Mutating a minibinder against an Acinetobacter DUF596 protein

The target, a DUF596 domain-containing protein from Acinetobacter: MEIKQLTPAEITRNDYGFWTHPVLDEYLNQVLGDREFMTNSEHLHMMNYFNINLRQTQMEWDCSEELSDKYWGDGDIDAVAEWQPTQPQGDGWFLVSINDTDDGPIAWWAKEKVA

The starting minibinder, 92 residues long: MSERLRRKLDLLFSEFRSILESYNFSYVMEFSPRYSKPDAAVIRVRDVGRGFRYQVRVSDDDDDVDVEKIIKNFRKHVEYYAERREERRRRQ

This is the structural model for those sequences.
């Protein structure tokens, strides 16, 4: 079985601004099946599997009041495409997804662990 | 929660359910009150899978035009995820 690495990939946000790294998408399809969320244990397993640290940027606290009102006030999905998630501080962070969650849109950033 | 907000929530749940069922989504739909703004709530909708999430604030201040905008945007949201579902099915 060939192990795929999670490395920076071309970011191809769709018309609504969502994106998932293709390697991550394949992994999540295998692990989650019908489930919506990973357990804490599954989350740690994924980080160990890819040998990465993860950070998130939540649109609710990262975007302008104008975009927040468009998304949460009007229910307008187009607001996500206008959001440019702030990259975490430090070198080596790369985007792996922008998707909706129960906490609103979130951008996930990965960084390879140094062994 | 006010009776006016409850009636808006009942209407929106009915409309959202109708839309979701017309596209054959399996879903969970719920609301939670907002303590920072009295007589307001957040409606959350998600399908059973991982692709669809939606949330919107609703308050007593929303008039009939605001409510119709929310329904229109919800339909647009559902149509987007229905298209993505069809794309995934074609790839398999």
């Amino acid at each position: 079985m060939e192990i795929k690495q999670l490395t920076p990939a071309e970011i191809t946000r769709n018309d609504y601004g969502f994106w998932t790294h293709p390697v991550l998408d394949e992994y999540l399809n295998q692990v989650l099946g019908d489930r919506e969320f990973m357990t804490n244990s599954e989350h740690l397993h994924m980080m160990n599997y890819f040998n990465i640290n993860l950070r998130q940027t939540q649109m609710e606290w990262d975007c302008s009041e104008e975009l927040s009102d468009k998304y949460w006030g009007d229910g307008d999905i187009d607001a996500v495409a206008e959001w440019q998630p702030t990259q975490p501080q430090g070198d080596g962070w790369f985007l792996v997804s922008i998707n909706d969650t129960d906490d609103g849109p979130i951008a996930w950033w990965a960084k390879e662990k140094v062994a | 929660m006010s009776e006016r907000l409850r009636r808006k929530l009942d209407l929106l749940f009915s409309e959202f359910r109708s839309i979701l069922e017309s596209y054959n989504f399996s879903y969970v739909m719920e609301f939670s009150p907002r303590y920072s703004k009295p007589d307001a709530a957040v409606i959350r909708v998600r399908d059973v899978g991982r692709g669809f999430r939606y949330q919107v604030r609703v308050s007593d201040d929303d008039d009939d035009v605001d409510v119709e905008k929310i329904i229109k945007n919800f339909r647009k949201h559902v149509e987007y995820y229905a298209e993505r579902r069809e794309e995934r099915r074609r790839r398999q």

The site is rich in acids, including the target's Glu36, Asp74, Asp78 and Asp102, with greasier surfaces at Trp72 and at Tyr16, Phe18 and Ile77. The binder faces it with its third strand and second helix. Structures are computed, and every verdict on binding comes from a prediction of the interface, never a measurement. Each step mutates the best binder so far, called the template, and is compared with it.

1. How is predicted binding affected by Arg53→Glu, Gln55→Leu and Arg84→Ala? Very negatively. In the template, Arg53 forms salt bridges with the target's Glu36 and Asp102, Gln55 rests against its Trp72, and Arg84 grazes its Asn14. The variant has no reliable placement. A glutamate facing two acids is the likeliest cause, though the mutations are not tested separately.

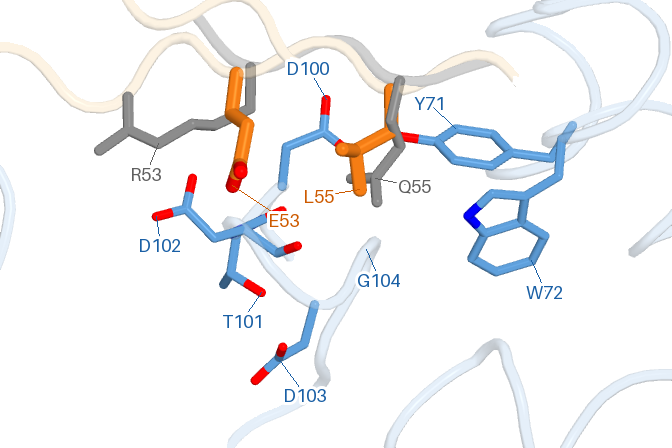
Arg53→Glu and Gln55→Leu overlaid on the template's pose near the target's Trp72 and Asp102, with old side chains gray, new ones orange and target residues blue. Only one of the repeated predictions is pictured each time, with dashes for its possible hydrogen bonds; some don't hold up in repeat predictions, and the text doesn't count them.

2. Would you say Tyr54→Phe, Tyr80→Glu and Arg84→Tyr push predicted affinity up or down? Far down, and the model cannot dock the variant convincingly. Tyr54 normally covers the target's Gly75, while Tyr80 hydrogen-bonds to its Asn14 and nestles against its Tyr16, Phe18 and Ile77. A charged glutamate probably suits that greasy patch poorly.

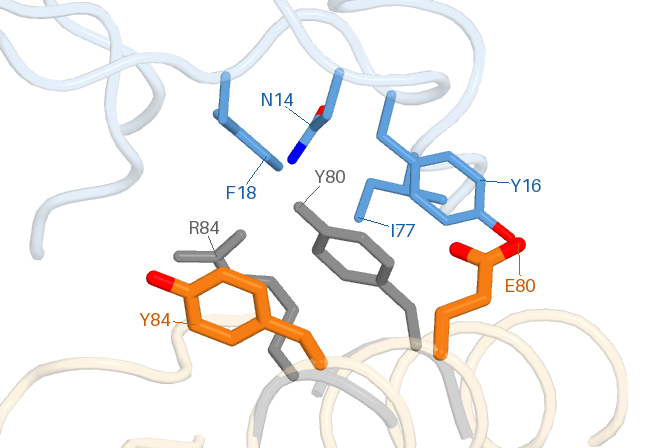
Tyr80→Glu and Arg84→Tyr overlaid on the template's pose, with the target's Asn14, Tyr16, Phe18 and Ile77.

3. May I ask whether Lys76→Glu and Tyr80→Val are bad news for predicted binding? Yes, very bad, with no trustworthy pose. Lys76 lies along the target's Tyr16 and pairs with its Asp78, which glutamate should repel. Valine is hydrophobic, but may be too short to fill the space Tyr80 leaves. Either could explain the loss.

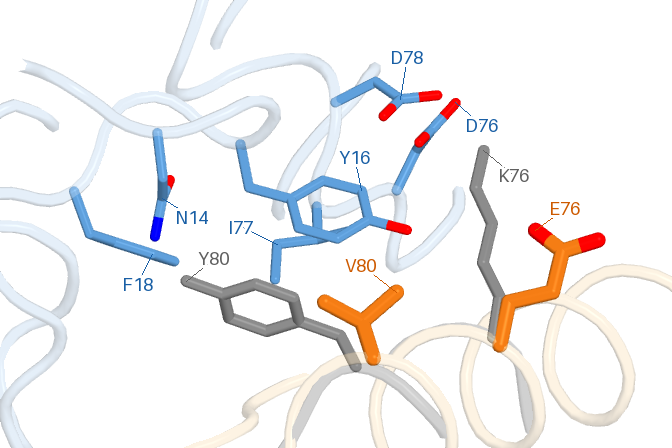
Tyr80→Val and Lys76→Glu overlaid on the template's pose, with the target's Tyr16, Phe18, Ile77 and Asp78.

4. Is modelled binding worse or better with Gly49→Ala, Tyr54→Ser and Asn73→Ala? Worse, and the placement is again uncertain. Gly49 hardly meets the target, but Asn73 hydrogen-bonds to the backbone of the target's Asp74 and sits against its Gly75 and Asp76. Alanine cannot make that bond, and serine offers little of Tyr54's cover for the same glycine.

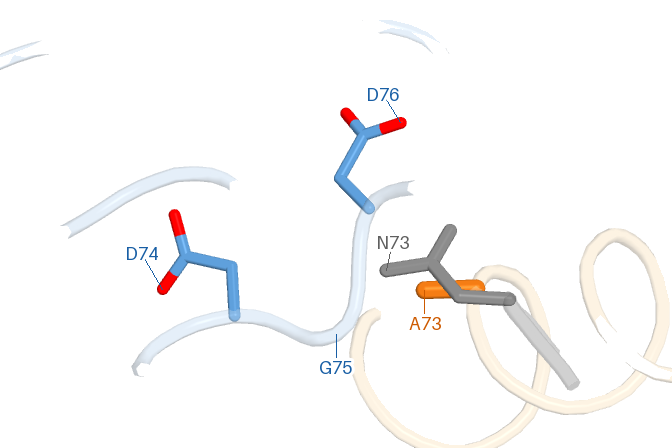
Asn73→Ala beside the target's Asp74, Gly75 and Asp76.

5. What do Val58→Ile and Ile70→Leu do to predicted binding? They improve it, and this variant becomes the template. Position 58 makes no lasting target contact either way. Ile70 only brushes the target's Gly73 and Asp74, whereas Leu70 settles against Asp74. Leucine branches farther from the backbone and may reach better, although Ile58 could help from within the fold.

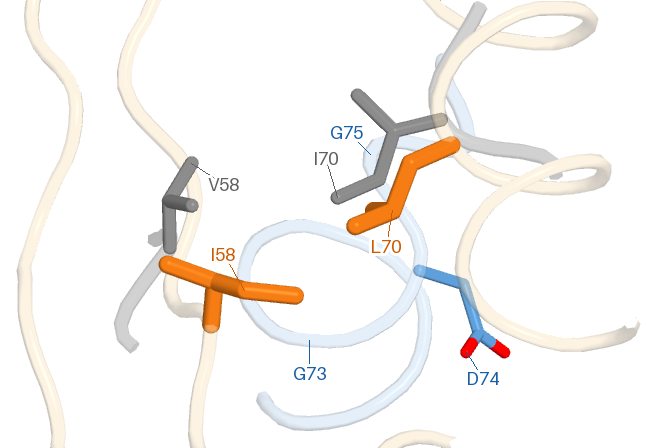
Ile70→Leu and Val58→Ile, with the target's Gly73, Asp74 and Gly75.

6. In your opinion, do Arg50→Tyr, Tyr54→Phe and Arg88→Tyr raise or lower computed affinity? Neither, it seems, so the template stays. Tyr50 removes a charge close to the target's Arg35 and hydrogen-bonds to its Glu36. Tyr88 still touches the target's Asp34, but gives up arginine's bonds to Arg35 and Glu36. Gains and losses may cancel. Phe54 still covers the target's Gly75, suggesting that the hydroxyl is dispensable there.

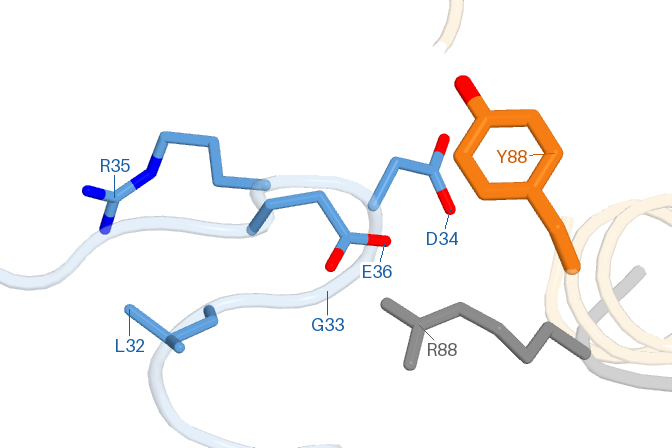
Arg88→Tyr beside the target's Asp34, Arg35 and Glu36.

7. Are Arg50→Asn, Arg88→Tyr and Arg89→Tyr bad news for modelled binding? Yes, they are. Tyr88 again forfeits the salt bridge to the target's Glu36, and this time Asn50 only skims that residue, while Tyr89 makes no stable contact. Removing three positive charges beside an acidic target, with little in return, plausibly accounts for the decline.

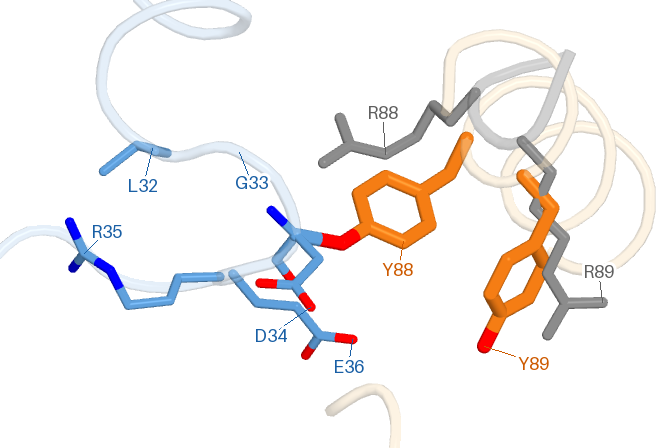
Arg88→Tyr and Arg89→Tyr near the target's Asp34, Arg35 and Glu36.

8. Is predicted binding worse or better with Arg50→Glu and Val56→Leu? About the same, and neither is kept. Glu50 ends the like-charge encounter with the target's Arg35 but finds no partner, and the binder's Arg88 loses some of its hold nearby. Leu56, like valine, only grazes the target from Trp72 to Gly75.

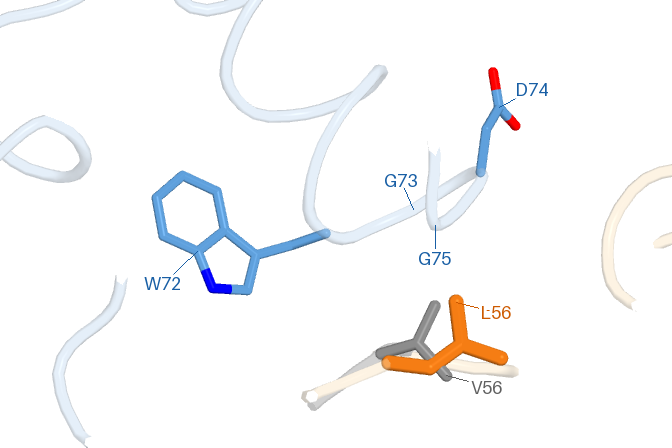
Val56→Leu beside the target's Trp72, Gly73, Asp74 and Gly75.

9. How does computed binding respond to Asn73→Asp, Lys76→Leu and Arg88→Ala? Very badly, with no credible complex. Aspartate lacks the amide donor that Asn73 offers the backbone of the target's Asp74, and brings a negative charge among acids. Leu76 and Ala88 cannot keep the salt bridges to the target's Asp78 and Glu36. The blame may well be shared.

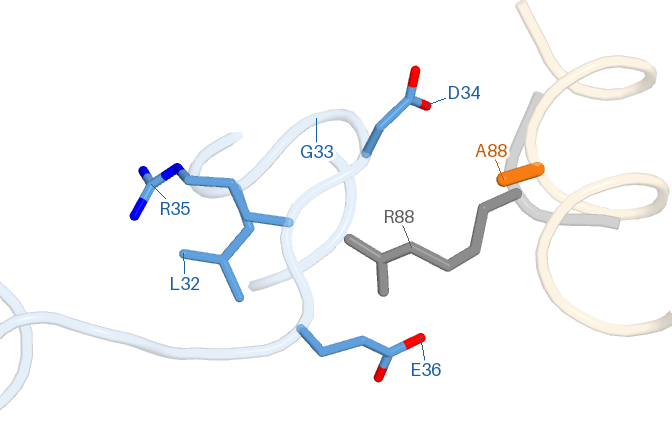
Arg88→Ala overlaid on the template's pose, with the target's Asp34, Arg35 and Glu36.

10. Would you expect Asp39→Pro, Ser59→Lys and Lys72→Glu to move predicted affinity up or down? It goes up, and all three enter the template. Ser59 has no regular partner, but Lys59 reaches the target's Asp69 and forms a salt bridge. That is the most visible explanation, though positions 39 and 72, which engage the target neither before nor after, could act through the binder's fold.

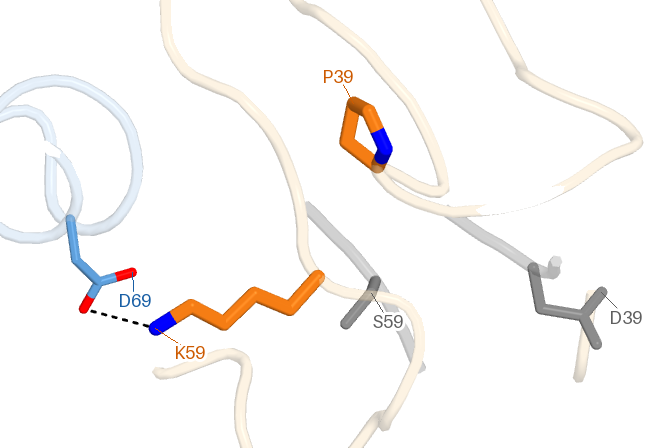
Ser59→Lys and Asp39→Pro, with the target's Asp69.

11. May I ask if Leu70→Gln and Gln92→Glu hurt predicted binding? Yes, severely. Gln70 trades leucine's fit against the target's Asp74 for a hydrogen bond to the Gly73 backbone, and Glu92 loses glutamine's bond to the target's Asp34. The binder shifts, parting Lys76 from the target's Asp78 and Tyr80 from its Phe18 and Ile77. New contacts elsewhere apparently cannot compensate.

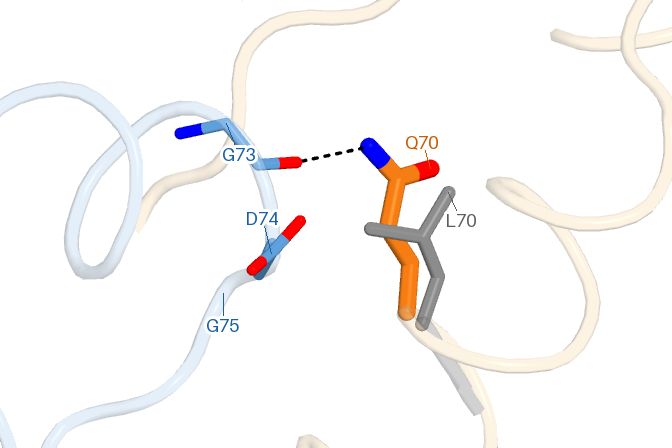
Leu70→Gln beside the target's Gly73, Asp74 and Gly75.

12. Is modelled binding worse or better with Tyr54→Val, Gln55→Leu and Arg88→Asn? Much worse. Val54 no longer covers the target's Gly75, Leu55 scarcely reaches its Trp72, and Asn88 drops the salt bridge to its Glu36. All three contacts fade together, so none can be singled out, but a greasier side chain evidently need not fit more closely.

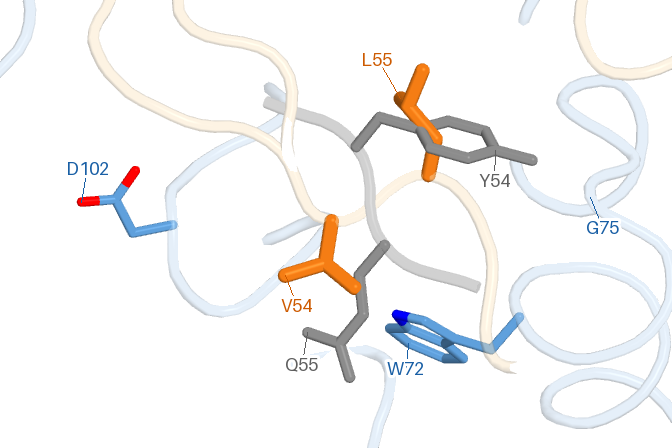
Gln55→Leu and Tyr54→Val, with the target's Trp72, Gly75 and Asp102.

13. How is predicted binding affected by Leu70→Val and Tyr80→Phe? Very negatively, and no dependable pose emerges, mild as both look. Valine may fall short of the target's Asp74. Phenylalanine keeps the ring that meets the target's Tyr16, Phe18 and Ile77, and Tyr80 shows no hydrogen bond to Asn14 in this template, so the contacts do not readily explain so large a loss.

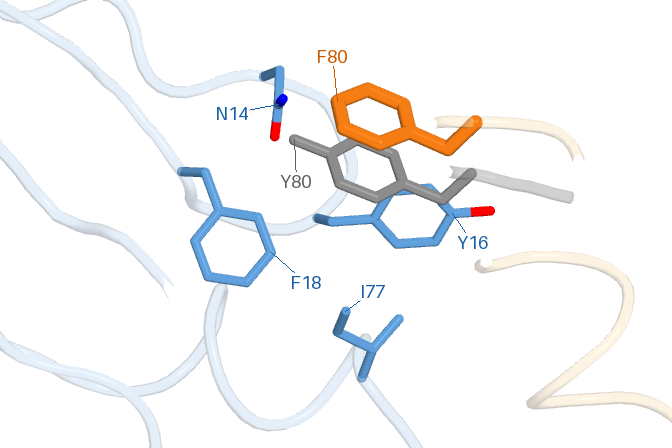
Leu70→Val's companion mutation, Tyr80→Phe, overlaid on the template's pose with the target's Asn14, Tyr16, Phe18 and Ile77.

14. What is your view: do Arg50→His and Arg84→Glu send computed affinity up or down? Sharply down. In this template Arg50 leans on the target's Asp34, and Arg84 pairs with its Glu36. His50 makes only glancing contact and Glu84 has no steady partner. Reversing a charge beside Glu36 is a plausible cause, despite a new bridge from the binder's Arg46 to the target's Asp102.

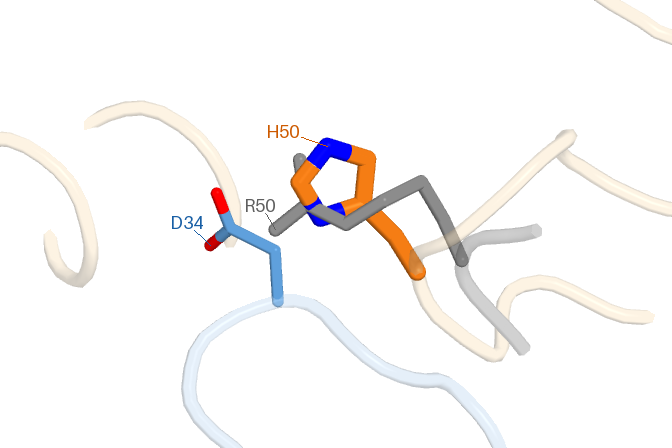
Arg50→His beside the target's Asp34.

15. Are Arg50→Lys and Gly51→Val bad news for predicted binding? Yes, very bad. Lys50 keeps the charge but leaves the target's Asp34, while Val51 gains contact with its Glu36. These small changes hardly account for the result. Since earlier variants lose Arg50 at little cost, one suspects that the binder's loop needs glycine's flexibility at 51.

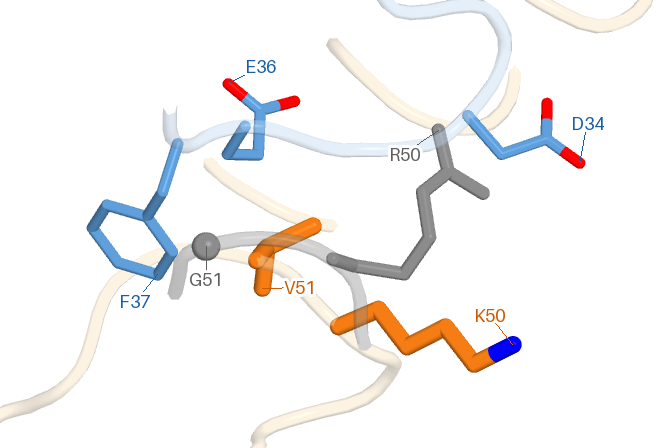
Arg50→Lys and Gly51→Val near the target's Asp34, Glu36 and Phe37.

16. Is computed binding worse or better with Gln55→Glu and Val56→Leu? Better, and both join the template. Glu55, much like glutamine in shape, stays against the target's Trp72, and Leu56 now rests on its Asp74, which valine only brushes. Leu56 brings neither that contact nor a gain in step 8, so the benefit may depend on Glu55 or on the changed template.

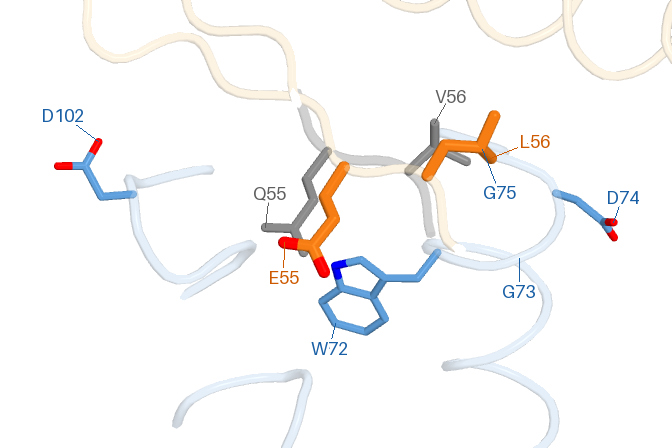
Val56→Leu and Gln55→Glu, with the target's Trp72, Asp74 and Asp102.

17. What happens to predicted binding with Val42→Arg, Asp47→Val and His77→Met? It weakens. Positions 42 and 47 hold no target contact before or after. His77 touches the target's Tyr71 and Ile77, and methionine keeps Ile77 but exchanges Tyr71 for Gly75. The binder moves, separating Glu55 from the target's Trp72 and Arg91 from its Asp25. Either the lost ring or a disturbed binder sheet could be responsible.

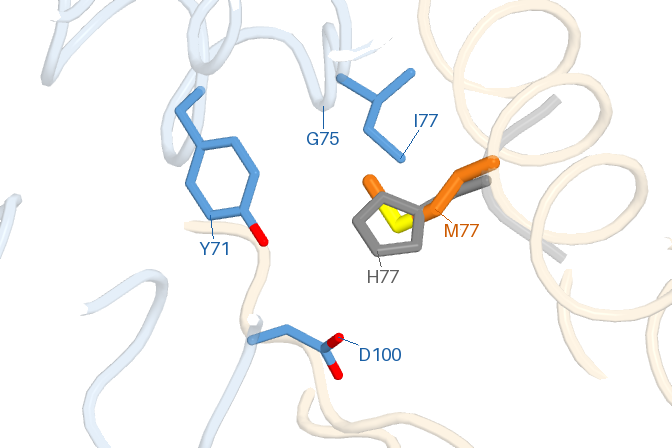
His77→Met among the target's Tyr71, Gly75 and Ile77.

The best design is therefore that of step 16, carrying Asp39→Pro, Gln55→Glu, Val56→Leu, Val58→Ile, Ser59→Lys, Ile70→Leu and Lys72→Glu. Its interface is modelled with confidence, and it is predicted to bind far better than the start.

Its sequence: MSERLRRKLDLLFSEFRSILESYNFSYVMEFSPRYSKPPAAVIRVRDVGRGFRYELRIKDDDDDVDVEKLIENFRKHVEYYAERREERRRRQ

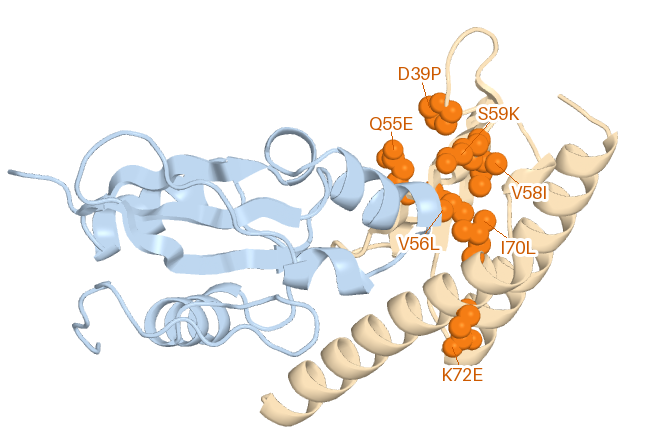
The final complex, with the target pale blue, the binder pale orange and side chains that differ from the start as orange spheres.

So what does this target want? Because the mutations come in groups, the lessons for single positions are inferences. The predictions favor a binder that encloses the target's stretch from Trp72 to Asp76. On the strand, that means glutamate or glutamine at 55 against Trp72, a backbone hydrogen bond from Arg57 to that tryptophan, and an aromatic ring at 54 over Gly75. Leucines at 56 and 70 meet the target's Asp74, and the binder's Asn73 bonds to its backbone. Farther along the helix, the models favor His77 against the target's Tyr71 and Ile77, and Tyr80 against its Tyr16, Phe18 and Ile77, while Tyr81 bonds to its Asp100.

Around this core, they favor positive side chains facing the target's acids: Arg53 with Asp102, Arg57 with Glu60, Lys69 with Asp74, Lys76 with Asp78 and Arg91 with Asp25. The binder's Arg88 holds the backbone of the target's Gly33 and Arg35. Lys59 arrives with a gain, though its salt bridge is absent from the final model. The changes to avoid, judging by the variants predicted to bind worse, are acids at 53, 73, 76 or 84, small side chains at 54, valine or glutamine at 70, bulk at 51, and any replacement of Tyr80.